Student: The target is a thioredoxin family protein from Thermodesulfobacteriota: MKIEVLGSGCKKCEELYENTKTALFELQKDIILEKISDVNYIAKMGVFMTPALVINGNVVSVGKSLSKDEIKTKILEYSKNE

The starting nanobody, numbered sequentially along its chain, is: QVQLVESGGGLVQAGGSLRLSCAASGLTVSRNEMGWFRQAPGKEREFVAAIQSSGITHYADSVKGRFTISRDNSKNTQYLQMNSLKPEDTAVYYCAALARRSSSSYDYTNYWGQGTQVTVSS

Tutor: Every structure and binding effect here is a prediction, best read as an informed guess rather than a measurement.

Student: The first round is Gly35Tyr, in CDR1. The binder's glycine only grazes the target's Phe25. What happens?

Tutor: Predicted affinity is much lower, and the variant has no reliable binding pose. There is probably no room for a large ring so close to Phe25.

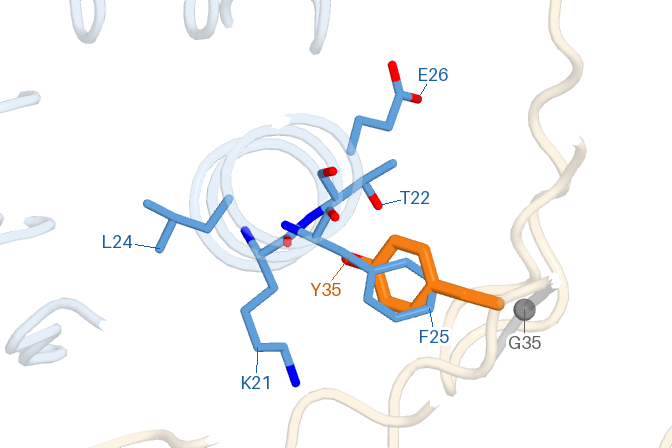
Gly35Tyr laid onto the earlier pose near target Lys21, Thr22, Leu24, Phe25 and Glu26, with the old side chain gray, the new one orange and the target blue. Here and below, any dashes link polar atoms that lie close in one sampled model; the text counts only contacts that most of the models share.

Student: What about Ala97Arg, in CDR3? That alanine also just brushes the target's Phe25.

Tutor: Predicted affinity falls sharply, with no convincing placement on the target. A long, charged side chain may not fit at the base of this loop.

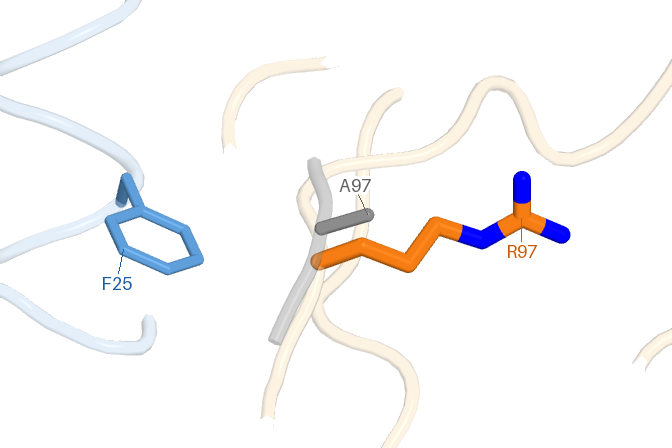
Ala97Arg beside target Phe25.

Student: Next is Glu33Gln/Gln52Thr. The binder's Glu33 lies against target Thr22 and Phe25, hydrogen-bonding to Thr22, with the like-charged Glu18 nearby. Gln52, in CDR2, rests on Glu18 and hydrogen-bonds to Asn19 and Thr22.

Tutor: The pair lowers predicted affinity and leaves the pose uncertain. The shorter threonine may fail to reach glutamine's partners, but either swap could be responsible.

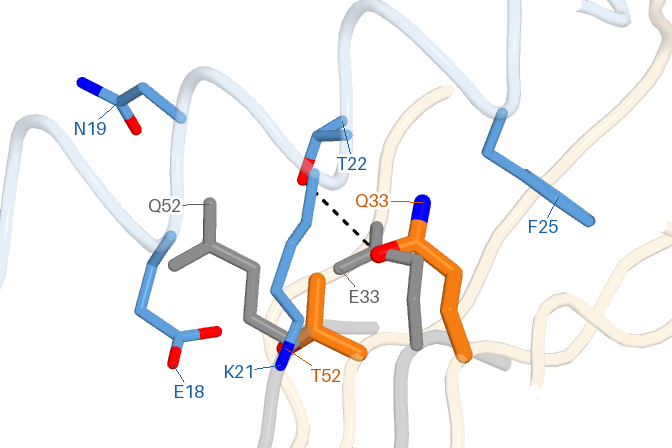
Glu33Gln/Gln52Thr with target Glu18, Asn19, Lys21, Thr22 and Phe25.

Student: And His58Tyr/Leu98Arg? His58 in CDR2 leans on the target's Thr22 and Lys68, and Leu98 in CDR3 on its Lys21 and Phe25.

Tutor: Predicted affinity is lower, and no dependable pose emerges. Arginine would put a positive charge beside a lysine and a nonpolar ring, a plausible cost, though the tyrosine may contribute.

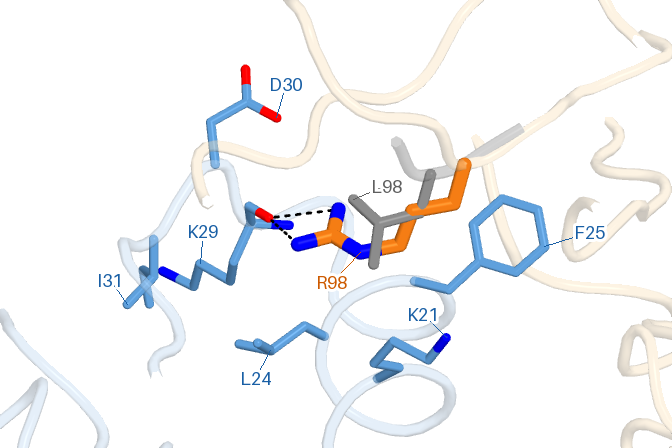
Leu98Arg near target Lys21, Leu24, Phe25, Lys29, Asp30 and Ile31.

Student: Ala96 in CDR3 sits against the target's Phe25. How does Ala96Asp fare?

Tutor: It has far lower predicted affinity and no well-defined pose. Burying a carboxylate against that ring would strip away its water, probably with nothing in return.

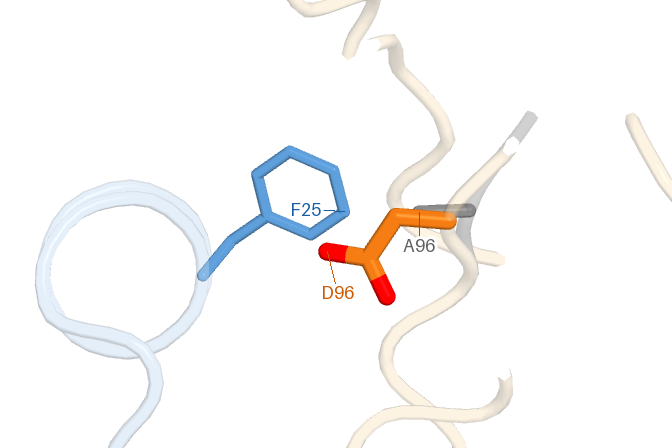
Ala96Asp beside target Phe25.

Student: Now Glu33Ile/Asp107Trp. Glu33 still touches target Thr22 and Phe25 near Glu18, and Asp107 in CDR3 rests on the target's Ile32.

Tutor: Predicted affinity is higher, so both swaps enter the baseline. Ile33 gives up the hydrogen bond but lies against target Lys21, Thr22 and Phe25, while Trp107 covers Ile31 and Ile32. The binder's Phe47 also gains contact with Phe25. Removing the repulsion from Glu18 and covering nonpolar surface could both help, but their shares can't be separated.

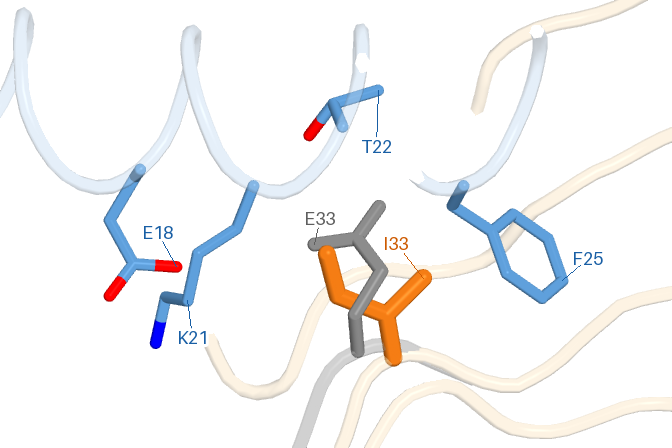
Glu33Ile with target Glu18, Lys21, Thr22 and Phe25.

Student: What of Tyr106Trp/Thr109Asn, both in CDR3? Tyr106 pairs backbone to backbone with the target's Leu33 and touches Glu34. Thr109 hydrogen-bonds to its Asp30.

Tutor: Predicted affinity is about the same, and the baseline stays. Trp106 keeps the backbone bond and spreads over target Leu33, Glu34 and Lys35, while Asn109 touches Asp30 without a hydrogen bond. The swaps may offset each other, or neither may matter much here.

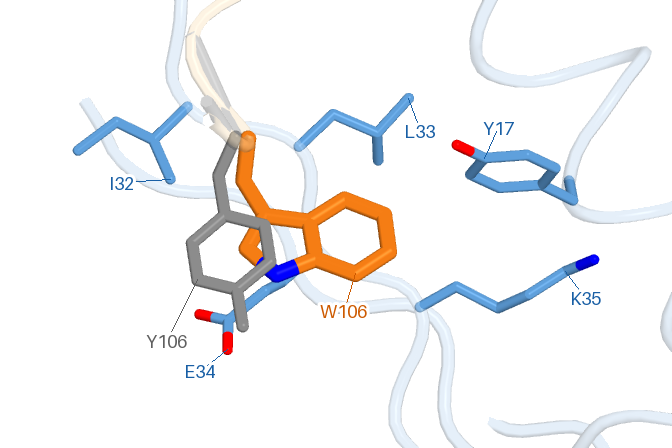
Tyr106Trp with target Tyr17, Ile32, Leu33, Glu34 and Lys35.

Student: Then comes Gly35Asp/Tyr108Phe. Gly35 skims the target's Phe25. Tyr108 in CDR3 hydrogen-bonds to target Tyr17, lies on Lys21 and Leu33, and pairs with the backbone of Ile31.

Tutor: Predicted affinity drops steeply, with no trustworthy pose. Phenylalanine lacks the hydroxyl for Tyr17, but I suspect the aspartate more, since it adds bulk and charge where tyrosine also fared badly. This round can't settle that.

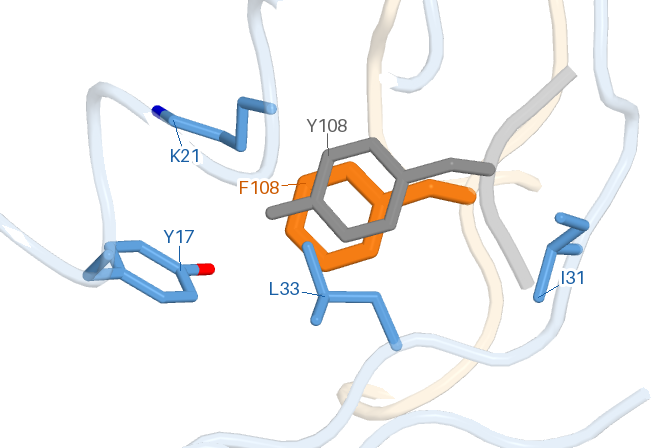
Tyr108Phe with target Tyr17, Lys21, Ile31 and Leu33.

Student: And Tyr108Val alone, replacing that same tyrosine against target Tyr17, Lys21, Ile31 and Leu33?

Tutor: Predicted affinity is much higher, and this becomes the baseline. Val108 keeps the backbone bond to target Ile31 and the contact with Leu33, so the Tyr17 bond is dispensable. Nearby, the binder's Thr109 loses its hydrogen bond to Asp30, and Asn110 switches from the backbone of Lys29 to that of Phe25. Valine favors an extended backbone, and its small size may let the loop settle along the target's strand.

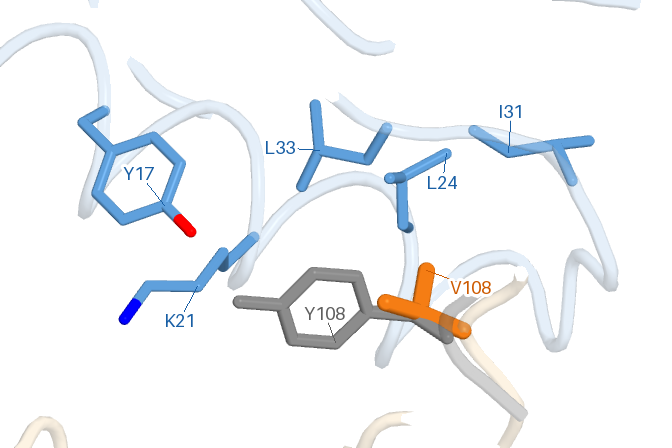
Tyr108Val with target Tyr17, Lys21, Leu24, Ile31 and Leu33.

Student: Thr109 now simply rests on the target's Asp30. What does Thr109Asn do by itself?

Tutor: It lowers predicted affinity. Asn109 still touches Asp30, but the binder's Arg101 loses its salt bridge to that residue, and Asn110 moves from target Phe25 toward Gln28, Lys29 and Asp30. Threonine may steady the loop arrangement that came with Val108, which could explain why the earlier pair showed no cost.

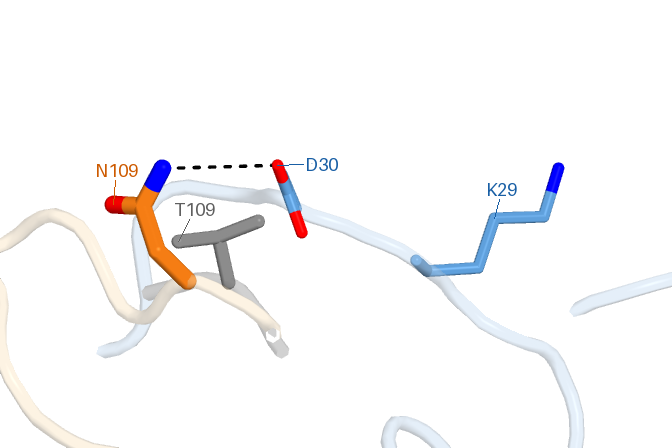
Thr109Asn with target Lys29 and Asp30.

Student: How about Ser53Ala/Asn110Leu? Ser53 in CDR2 hydrogen-bonds to the target's Glu18, and Asn110 in CDR3 touches Phe25 and bonds to its backbone.

Tutor: Together they give lower predicted affinity. Ala53 hardly reaches Glu18, and Leu110 lies against Phe25 and Gln28. Neither new side chain can hydrogen-bond, and the binder's Gln52 also loses its bond to Asn19, so the cost probably lies among these polar contacts.

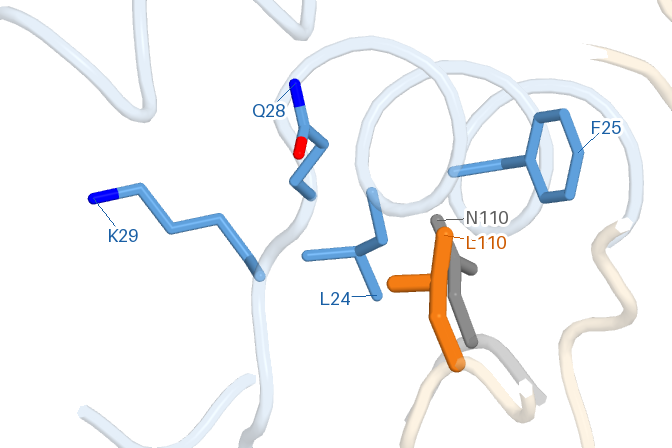
Asn110Leu with target Leu24, Phe25, Gln28 and Lys29.

Student: Next is Ala97Ser, at the alanine that grazes the target's Phe25.

Tutor: Predicted affinity is essentially unchanged, so alanine stays. Serine makes the same glancing contact. Given the arginine result, this position seems to tolerate a small side chain, even a polar one.

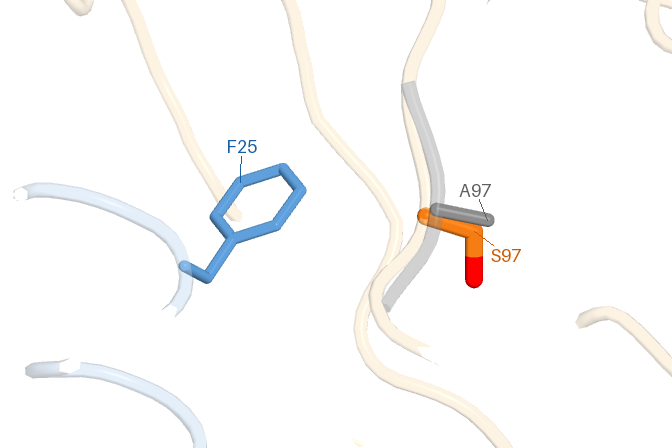
Ala97Ser beside target Phe25.

Student: Arg101 in CDR3 forms a salt bridge with the target's Asp30. What about Arg101His?

Tutor: Predicted affinity is far lower. His101 makes no lasting contact with the target, and the binder's Asn110 loses its hold on Phe25, although Thr109 regains a hydrogen bond to Asp30. Histidine is shorter and mostly uncharged, so it probably cannot replace the bridge.

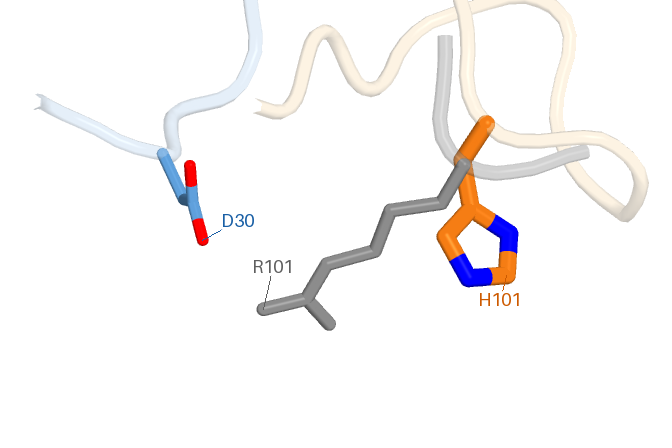
Arg101His with target Asp30.

Student: And Leu98Phe/Tyr106Asn? Leu98 sits on the target's Lys21 and Phe25, while Tyr106 touches Glu34 and pairs with the Leu33 backbone.

Tutor: This raises predicted affinity, and both swaps are carried forward. Phe98 keeps leucine's contacts and also reaches target Leu24. Asn106 keeps the backbone bond and the Glu34 contact, and the binder's Val108 now presses on Ile31. Fuller nonpolar packing is a plausible reason, though neither swap is tested alone.

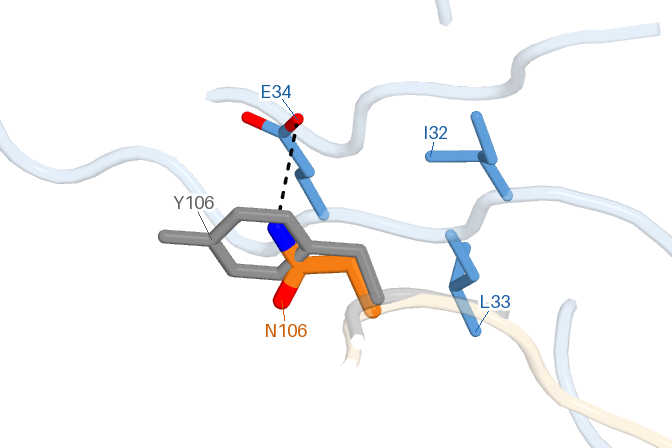
Tyr106Asn with target Ile32, Leu33 and Glu34.

Student: What happens with Ile33Pro/Phe98Leu? The binder's Ile33 covers target Lys21, Thr22 and Phe25, and Phe98 covers Lys21, Leu24 and Phe25.

Tutor: Predicted affinity is much lower, with no credible pose. Earlier designs dock well with Leu98, so proline is the likelier cause. It removes a backbone NH and could distort CDR1.

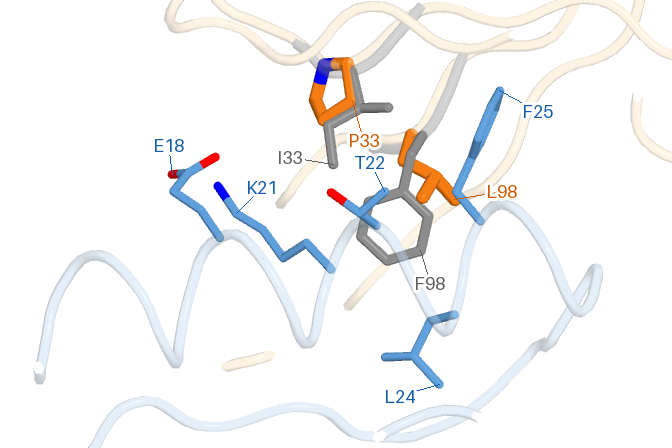
Ile33Pro/Phe98Leu laid onto the earlier pose near target Glu18, Lys21, Thr22, Leu24 and Phe25.

Student: Now Ser53Gly/His58Gln. In this baseline Ser53 only brushes the target's Glu18, and His58 rests on Thr22 and Lys68.

Tutor: Predicted affinity goes down. Gly53 has no stable contact, and Gln58 merely skims target Thr22, Glu26 and Lys68. Losing histidine's flat ring may weaken the packing, and glycine may loosen CDR2.

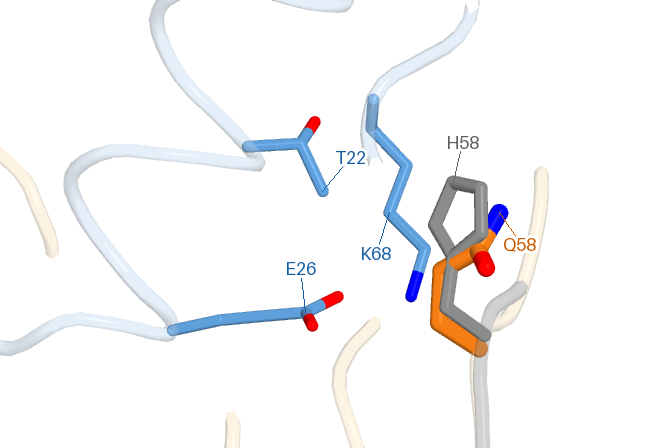
His58Gln with target Thr22, Glu26 and Lys68.

Student: And Ser53Asn/Arg101Trp, with the serine grazing target Glu18 and the arginine bridging to Asp30?

Tutor: The result is lower predicted affinity. Asn53 touches and hydrogen-bonds to Glu18, and the binder's Thr109 bonds to Asp30, but Trp101 finds no steady partner. As with histidine, the missing salt bridge probably outweighs the new bonds.

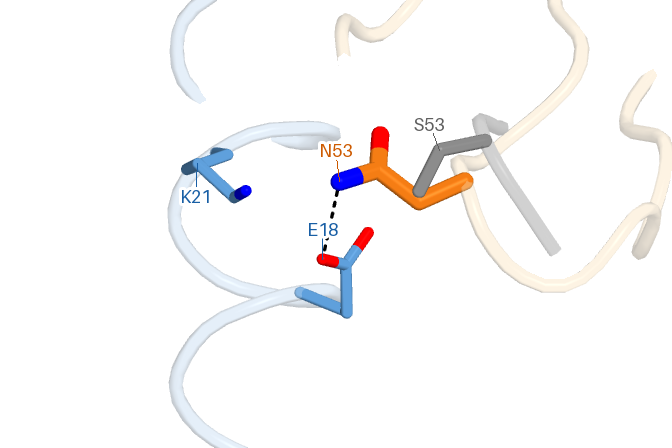
Ser53Asn with target Glu18 and Lys21.

Student: Which design comes out best overall?

Tutor: The one carrying Glu33Ile/Leu98Phe/Tyr106Asn/Asp107Trp/Tyr108Val. Its predicted affinity is much higher than the starting design's, and its modelled interface is confident. The sequence is: QVQLVESGGGLVQAGGSLRLSCAASGLTVSRNIMGWFRQAPGKEREFVAAIQSSGITHYADSVKGRFTISRDNSKNTQYLQMNSLKPEDTAVYYCAAFARRSSSSNWVTNYWGQGTQVTVSS

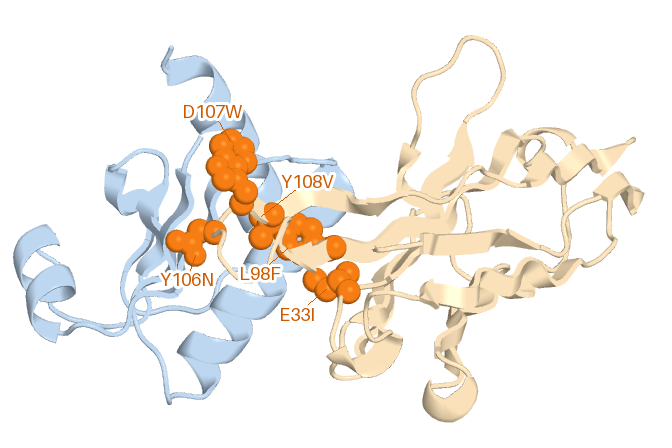
The final complex, with the target pale blue, the binder pale orange and the side chains that differ from the start as orange spheres.

Student: So what does this target want from a binder?

Tutor: The predictions favor a nonpolar cradle around the target's Phe25, formed by the binder's Ile33, Phe37, Phe47, Ala50, Ala96 and Phe98. They also favor CDR3 pairing its backbone with target Ile31 and Leu33, with compact valine at 108 and tryptophan at 107 over Ile32. Position 106 accepts varied side chains.

Around that core, they favor Arg101 for the salt bridge to target Asp30, with Thr109 and Asn110 supporting the loop. The best design also keeps Gln52 and His58 against the target's Thr22, and the framework's Arg45 and Trp112 at Gln28.

They argue against bulk or charge at binder positions 35, 96 and 97, and against giving up Arg101. Less certainly, since these swaps come in pairs, they disfavor proline at 33 and arginine at 98.